Sequence changes in a minibinder against the sporulation protein YqfC

The target is the sporulation protein YqfC from a Clostridiales bacterium.

Target sequence: MNKKNDLKKDISDAFEIPKEIVLDMPFISLRGNNEAVVENYKGIIEYSSEKIRINTTIGILKFTGSKLAIKCIDLNNIIIIGCISQMEFL

Starting binder sequence: MTIEFYEKGNIIEVKINDYSVTYSDEDDGEVHIISSEFEIDDDESKITRLRDGDYLIYIFVSPDELNILVIPQ

The two are predicted to dock like this:
Amino acid sequence: MNKKNDLKKDISDAFEIPKEIVLDMPFISLRGNNEAVVENYKGIIEYSSEKIRINTTIGILKFTGSKLAIKCIDLNNIIIIGCISQMEFL
Amino acid sequence: MTIEFYEKGNIIEVKINDYSVTYSDEDDGEVHIISSEFEIDDDESKITRLRDGDYLIYIFVSPDELNILVIPQ
Repeated sequence: MNKKNDLKKDISDAFEIPKEIVLDMPFISLRGNNEAVVENYKGIIEYSSEKIRINTTIGILKFTGSKLAIKCIDLNNIIIIGCISQMEFL
Repeated sequence: MTIEFYEKGNIIEVKINDYSVTYSDEDDGEVHIISSEFEIDDDESKITRLRDGDYLIYIFVSPDELNILVIPQ
């Protein structure tokens, strides 16, 4: 089992949240200000070196910074790199 | 919900509401958390819940990652 699925299970159990809800919510992992992994995105709305806006089940996730780029994108994951100065849900 | 990142030299401060986590950015791109107002846990068993407007924010801090799950209330 991967580490993030164990965490989602722990959150579901500890806070009595149905697993299907937890597994559909955006999950963000941050390593300093240089890398963000976003799980459970629905699409990319805006992509520039200063702003990346990602659609999720609960709203738009916006990253602001400099030299922002998408390093990797697959069915469930977007990896954002660069220099992140702000992350917010709109 | 807004998370702000402040960088000064090789130190990166990440602020969530009035709480912070501070990283040291080592050579060759490796980062380590050197200070955290959240409990640090290697085995993912320690989870902090914060309320921010219409969201519940579940935070888990490992030695090199800040993990965030966001659920609407």

The structures and the binding effects described here are all computed; however plausible they look, none has been measured.

Trial 1 combined I12L+R49E. In the parent sequence, here the starting design, the binder's Ile12 sat on the second strand against the target's Gly32 and Asn33, while Arg49, on the fifth strand, lay against the target's Phe15. The double variant was predicted to bind about as well as its parent, which was therefore kept. Leu12 and Glu49 held the same contacts as the residues they replaced. Leucine and isoleucine are similar in size and greasiness, which probably explains the first half. At position 49 the charge seemed to matter little.

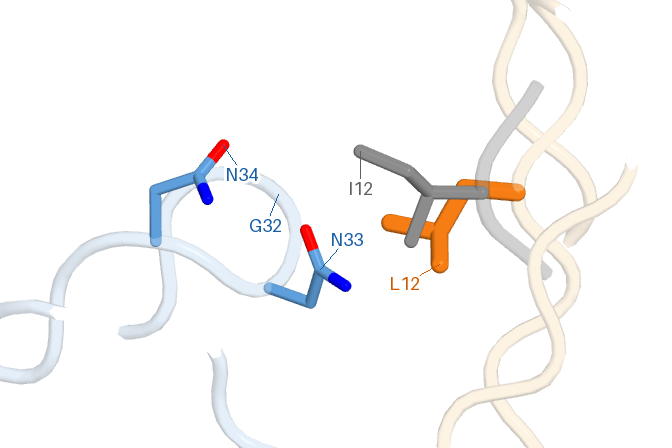
Close-up of I12L near target residues Gly32, Asn33 and Asn34, with the old side chain in gray, the new one in orange and the target in blue. Throughout, dashed lines are the polar contacts of just the one model drawn; the description keeps to bonds found in a majority of the models.

Trial 2 tested Y23K+N67H on the same parent sequence. The binder's Tyr23, on the third strand, made a side-chain hydrogen bond to the backbone of the target's Leu30 and rested on Gly32. Asn67, on the last strand, hydrogen-bonded to Ser29 and touched Phe27. Predicted affinity was much lower, and the parent was retained. Lys23 still lay against Gly32 but had lost the bond to Leu30, whereas His67 kept both of its predecessor's contacts and added Leu7. The missing tyrosine bond is the likelier cause, though the pair was not separated.

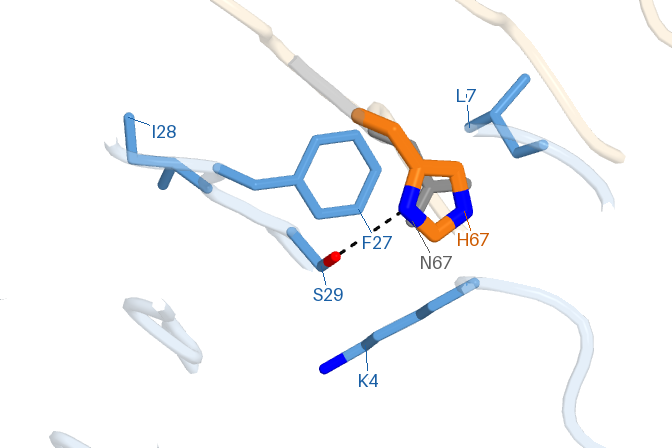
Close-up of N67H with target residues Lys4, Leu7, Phe27, Ile28 and Ser29.

Trial 3 made E4S+Y55T. The binder's Glu4, on the first strand, only grazed the target's Ser85 and Gln86, and Tyr55, on the sixth strand, covered Ile58. The variant was predicted to bind no better and no worse, so nothing was carried forward. Ser4 made the same faint contact, and Thr55 no longer touched the target steadily. Neither original side chain seems to have contributed much, unless a gain at one position hid a loss at the other.

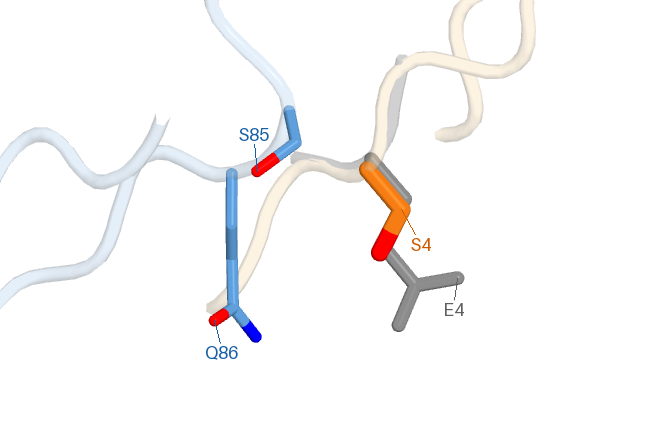
Close-up of E4S with target residues Ser85 and Gln86.

Trial 4 joined F5L+Y58F. The binder's Phe5, on the first strand, spread over the target's Leu30, Gly32, Asn33, Ile84, Ser85 and Gln86, with a backbone hydrogen bond to Ser85. Tyr58, on the sixth strand, sat among Ile11, Phe15 and Ile17. Predicted binding was essentially unchanged, and the parent sequence stood. Leu5 gave up Leu30 and Gly32 but kept the rest, including the backbone bond; Phe58 kept every contact. Position 58 appears to need its aromatic ring more than its hydroxyl, as expected beside such greasy neighbors.

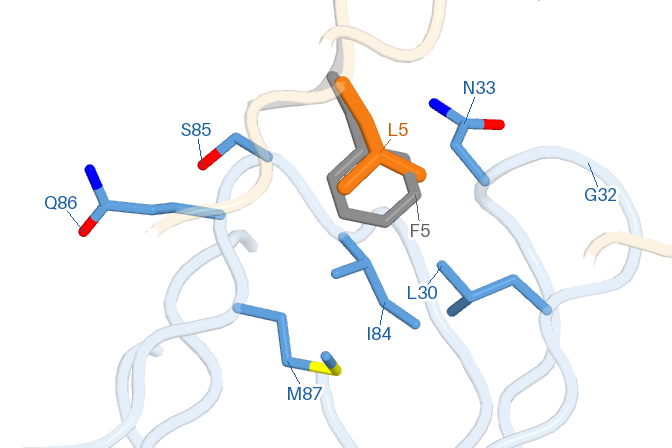
Close-up of F5L with target residues Leu30, Gly32, Asn33, Ile84, Ser85, Gln86 and Met87.

Trial 5 paired I3Y+Y23L. The binder's Ile3, on the first strand, packed against the target's Met87 and shared a backbone hydrogen bond with it; Tyr23 made the bond to Leu30 already described. This variant was predicted to bind far more weakly and was dropped. Tyr3 reproduced the contacts of Ile3, but Leu23 had no steady contact with the target. Leucine cannot form a side-chain hydrogen bond, so suspicion falls again on the loss of Tyr23.

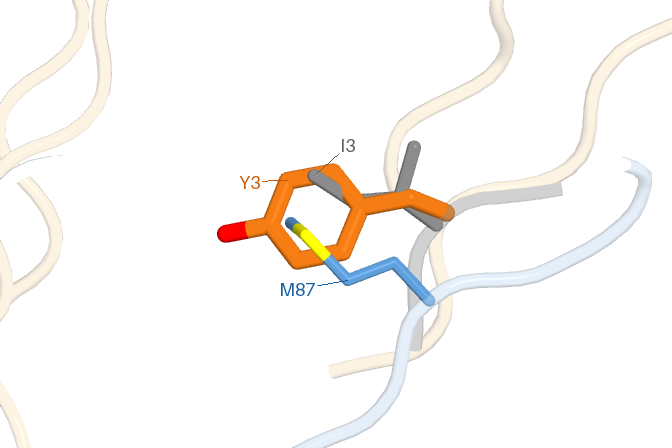
Close-up of I3Y with target residue Met87.

Trial 6 exchanged one greasy side chain for another at two sites, V31L+I47L. The binder's Val31, in a loop, lay along the target's Arg31, and Ile47, on the fifth strand, touched Leu7, Asp10, Ile11 and Phe15. Predicted affinity was about the same, and the parent remained in place. Leu31 still met Arg31, while Leu47 kept only Ile11 and Phe15. Both sites apparently tolerate a modest change of shape as long as the side chain stays nonpolar.

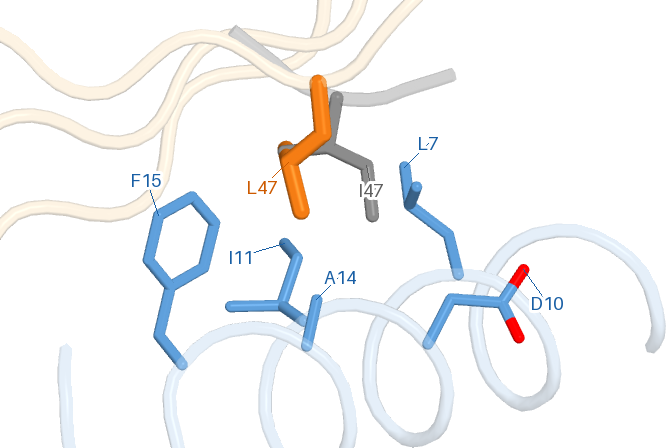
Close-up of I47L with target residues Leu7, Asp10, Ile11, Ala14 and Phe15.

Trial 7 introduced F5Q+L69I. Phe5 had the broad contacts listed above, and the binder's Leu69, on the last strand, was buried against the target's Ile11, Met25 and Phe27. The result was predicted to bind much worse, leaving the parent unchanged. Gln5 made only slight contact with Ile84 and Ser85 and lost the backbone bond, and Ile69 reached Phe27 alone. A polar glutamine is a poor substitute for a large aromatic ring here, but the reduced contact at 69 may have contributed.

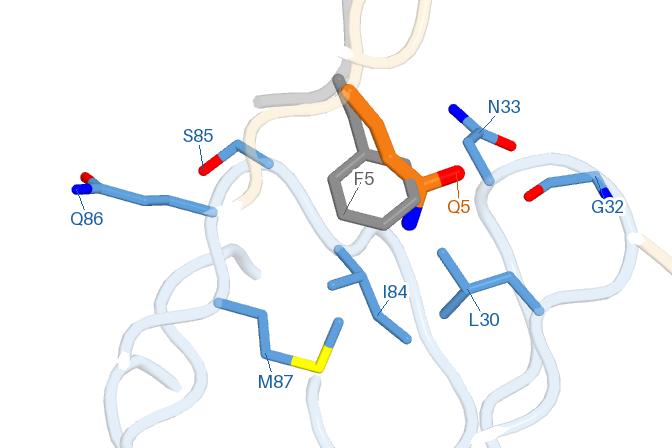
Close-up of F5Q with target residues Leu30, Gly32, Asn33, Ile84, Ser85, Gln86 and Met87.

Trial 8 altered the first strand twice, with M1K+E7Y. The binder's Met1 packed on the target's Phe89 and formed a backbone hydrogen bond with it, while Glu7 just brushed Asn33 and Cys83. Predicted binding was far weaker, and the variant was set aside. The model could not place it reliably, so its new contacts cannot be read. One plausible factor is the exchange of a greasy methionine for a charged lysine beside Phe89.

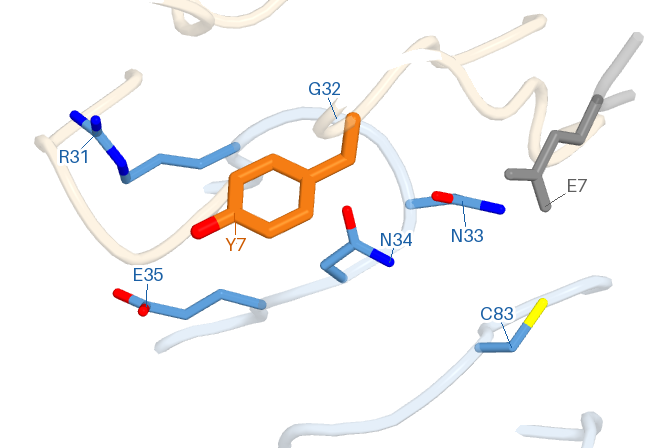
Close-up of E7Y, with the variant laid onto the earlier design's pose, near target residues Arg31, Gly32, Asn33, Asn34, Glu35 and Cys83.

Trial 9 made E7K+I68E. Glu7 was the same lightly placed residue, and the binder's Ile68, in the middle of the last strand, shared a backbone hydrogen bond with the target's Ile28. Again the variant was predicted to bind much more weakly, and the parent sequence persisted. No dependable pose emerged, so the contacts offer no explanation. Placing a charge where isoleucine had been is a reasonable suspect, but E7K was not tested apart from it.

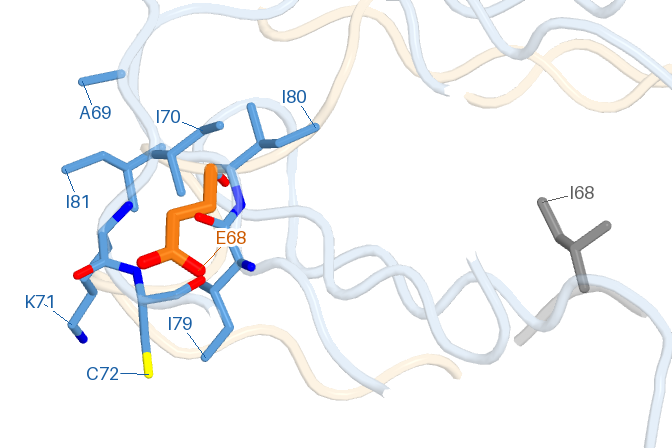
Close-up of I68E, with the variant laid onto the earlier design's pose, near target residues Ala69, Ile70, Lys71, Cys72, Ile79, Ile80 and Ile81.

Trial 10 returned to two earlier positions with I12A+R49M. Ile12 covered the target's Gly32 and Asn33, and Arg49 lay on Phe15. The pair was predicted to bind worse and was not kept. Ala12 had no steady contact, and Phe5 also lost Gly32, while Met49 still rested on Phe15. Alanine is probably too small to fill the space that isoleucine occupied.

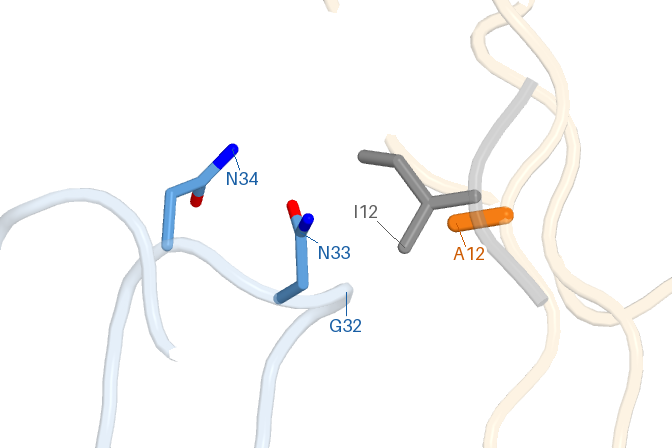
Close-up of I12A with target residues Gly32, Asn33 and Asn34.

Trial 11 tried F5Y+D64N. Phe5 was as before, and the binder's Asp64, in a loop, formed a salt bridge with the target's Arg31. Predicted affinity was lower, so the parent held. Tyr5 kept nearly all of the old contacts, losing only Gln86, whereas Asn64 barely met Leu30 and Arg31. Asparagine has no charge to pair with arginine, which probably accounts for some of the loss.

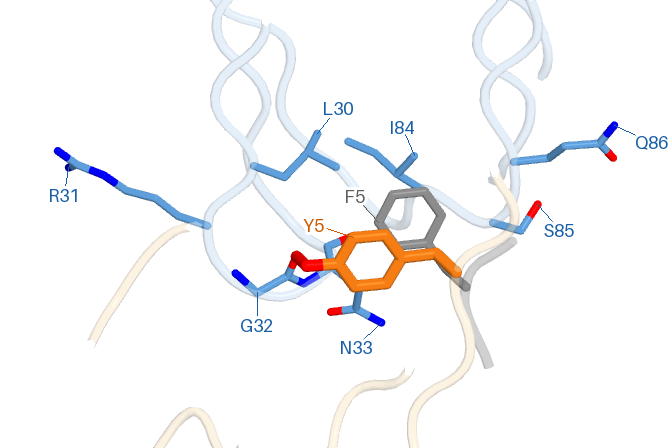
Close-up of F5Y with target residues Leu30, Arg31, Gly32, Asn33, Ile84, Ser85 and Gln86.

Trial 12 combined M1F+I12L. Met1 held the target's Phe89 through packing and a backbone bond, and Ile12 again sat on Gly32 and Asn33. The variant was predicted to bind more weakly than the parent sequence, which was retained. Both new residues preserved the contacts of the old ones, and the only recorded loss was Phe5 against Gly32. The contacts do not really explain the drop.

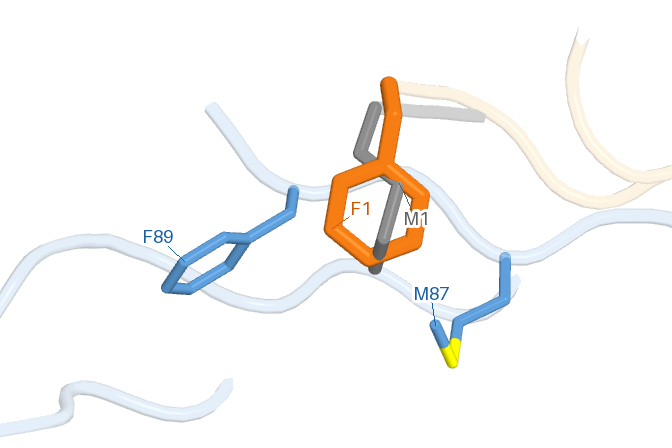
Close-up of M1F with target residues Met87 and Phe89.

Trial 13 changed two residues of the sixth strand, Y55W+F60R. Tyr55 lay on the target's Ile58, and Phe60 touched only Leu7. This variant was predicted to bind more tightly and became the new parent sequence. Trp55 kept Ile58 and added Phe89. Arg60 formed a salt bridge with Asp10, hydrogen-bonded to the backbone of Lys3 and Lys4, and still touched Leu7. A positive charge opposite Asp10 and a larger aromatic surface at 55 both make sense, although their shares cannot be divided.

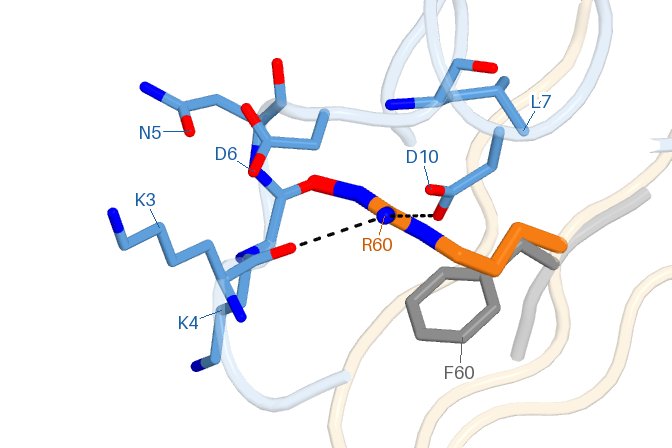
Close-up of F60R with target residues Lys3, Lys4, Asn5, Asp6, Leu7 and Asp10.

Trial 14 built on that new parent with E65V+L66Y. The binder's Glu65, in a loop, now formed a salt bridge with the target's Arg31 and touched Lys4; Leu66, at the start of the last strand, shared a backbone hydrogen bond with Leu30. Predicted binding was far worse, and the trial 13 sequence stayed. Val65 only skimmed Ser29, Leu30 and Arg31. Tyr66 kept its backbone bond and packed on Leu30, yet Phe5 lost several contacts. Removing a negative charge near Arg31 and Lys4 is a likely part of the cause.

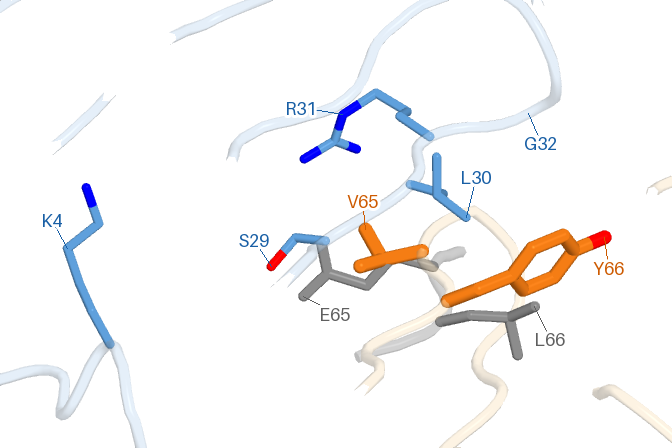
Close-up of L66Y and E65V with target residues Lys4, Ser29, Leu30, Arg31 and Gly32.

Trial 15 put I3P+F5Y into the first strand. Ile3 paired with the target's Met87 through its backbone, and Phe5 did the same with Ser85 while packing broadly around it. The variant was predicted to bind worse and was discarded. The modelled pose shifted: Pro3 and Tyr5 lost steady contact, Met1 came away from Phe89, and the binder's Glu13 took up bonds to Ser85, Gln86 and Met87 instead. Proline lacks the backbone N-H of other residues and fits poorly in a paired strand, which may have prompted the shift.

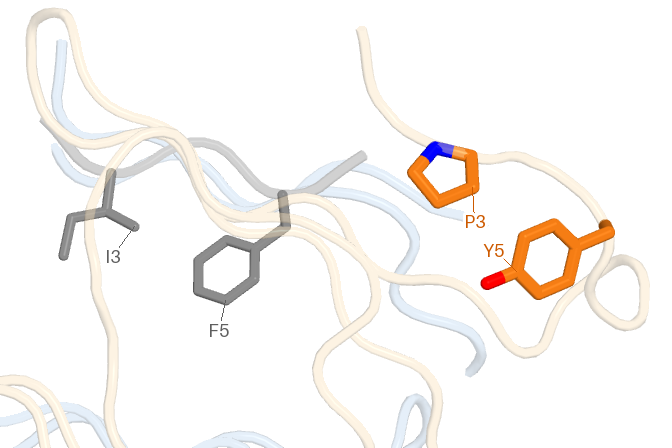
Close-up of F5Y and I3P, with the old binder laid onto the new pose and no target residue close enough to be drawn.

Trial 16 made E4N+E7R, also on the first strand. Glu4 just grazed the target's Ser85 and Gln86, and Glu7 now hydrogen-bonded to Asn33. Predicted affinity was higher, and this sequence became the parent. Asn4 gained a hydrogen bond to Gln86, and Arg7 bonded to both Asn33 and Asn34. Polar side chains suit these polar neighbors, though the trial does not show which substitution mattered more.

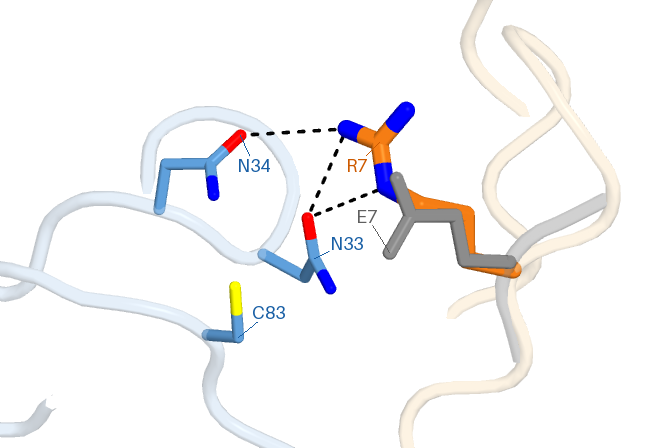
Close-up of E7R with target residues Asn33, Asn34 and Cys83.

Trial 17 tested T48K+V70T on the trial 16 sequence. The binder's Thr48, on the fifth strand, lightly touched the target's Phe15, and Val70, on the last strand, packed on Ile58 and Phe89. The variant was predicted to bind much more weakly and went no further. Lys48 had no steady contact, Thr70 kept only Ile58, and Trp55 lost Phe89. Both changes put more polar side chains near greasy target residues, a likely but unseparated cause.

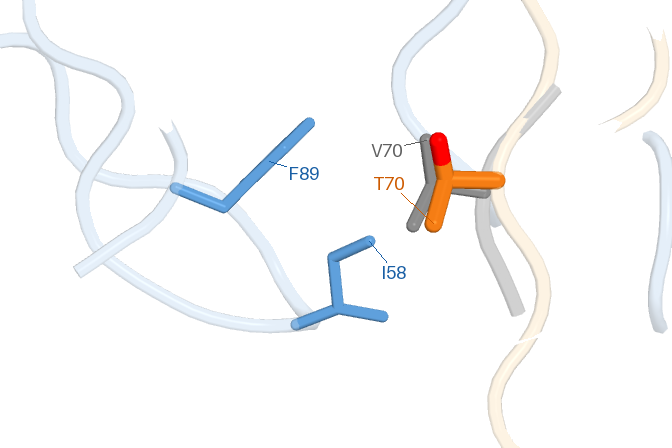
Close-up of V70T with target residues Ile58 and Phe89.

Trial 18 kept the same parent and made I12L+T48K. Ile12 rested on the target's Gly32 and Asn33, and Thr48 on the edge of Phe15. Predicted binding was again far weaker, so the parent did not change. Leu12 kept both contacts, Lys48 had none that were steady, and Arg7 lost its bond to Asn34. T48K was common to this trial and the last, which makes a lysine near Phe15 the stronger suspect, but not a proven one.

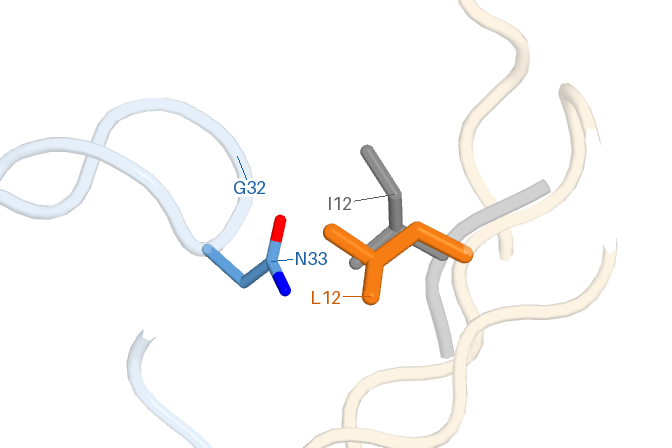
Close-up of I12L with target residues Gly32 and Asn33.

Trial 19 made E65D+L69K. Glu65 now only skimmed the target's Ser29 and Leu30, while Leu69 was buried against Ile11, Val22, Met25 and Phe27. The variant was predicted to bind far worse and was rejected. No reliable pose was found, so its contacts are unknown. A charged lysine in so greasy a pocket is the probable problem.

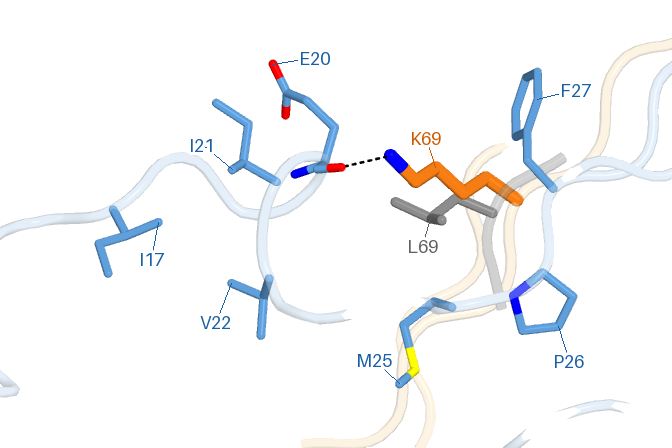
Close-up of L69K with target residues Ile17, Glu20, Ile21, Val22, Met25, Pro26 and Phe27.

The best sequence was therefore that of trial 16, which carries E4N+E7R+Y55W+F60R and is predicted to bind better than the starting design.

Final binder sequence: MTINFYRKGNIIEVKINDYSVTYSDEDDGEVHIISSEFEIDDDESKITRLRDGDWLIYIRVSPDELNILVIPQ

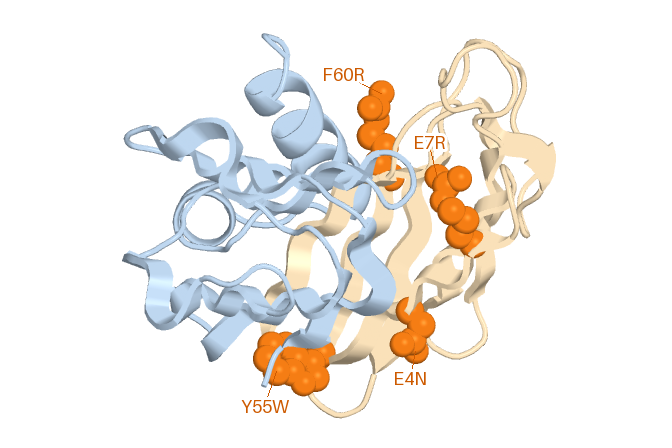
The whole final complex, with the target in pale blue, the binder in pale orange and the side chains that differ from the start as orange spheres.

For this target, the predictions favor a binder whose first and last strands pair with it through their backbones and present greasy side chains. On the last strand, Leu69 belongs against Ile11, Val22, Met25 and Phe27, and Val70 against Ile58 and Phe89; every variant that altered either fell sharply, always with a partner change. Position 5 wants a large nonpolar side chain: leucine was tolerated, glutamine came with a steep loss, and tyrosine appeared only in weaker variants. Position 12 needs more bulk than alanine, while leucine there gave mixed results depending on its partner. An aromatic residue suits position 58, with or without the hydroxyl.

Polar and charged groups are favored where the target offers a match. Tyr23 is best kept for its bond to the backbone of Leu30, since both replacements came with large losses. Arg60 facing Asp10, Asp64 facing Arg31, Asn4 near Gln86 and Arg7 near Asn33 and Asn34 all fit this pattern, as does Trp55 over Ile58 and Phe89 on the greasy side. The things to avoid are charges beside the target's greasy patches, as with lysine at 1, 48 or 69 and glutamate at 68, and proline in the first strand. Position 49 is an exception, since glutamate there, beside Phe15, made no overall difference. Because substitutions were always made in pairs, these lessons are strongest where a position failed with different partners, and each would need testing alone.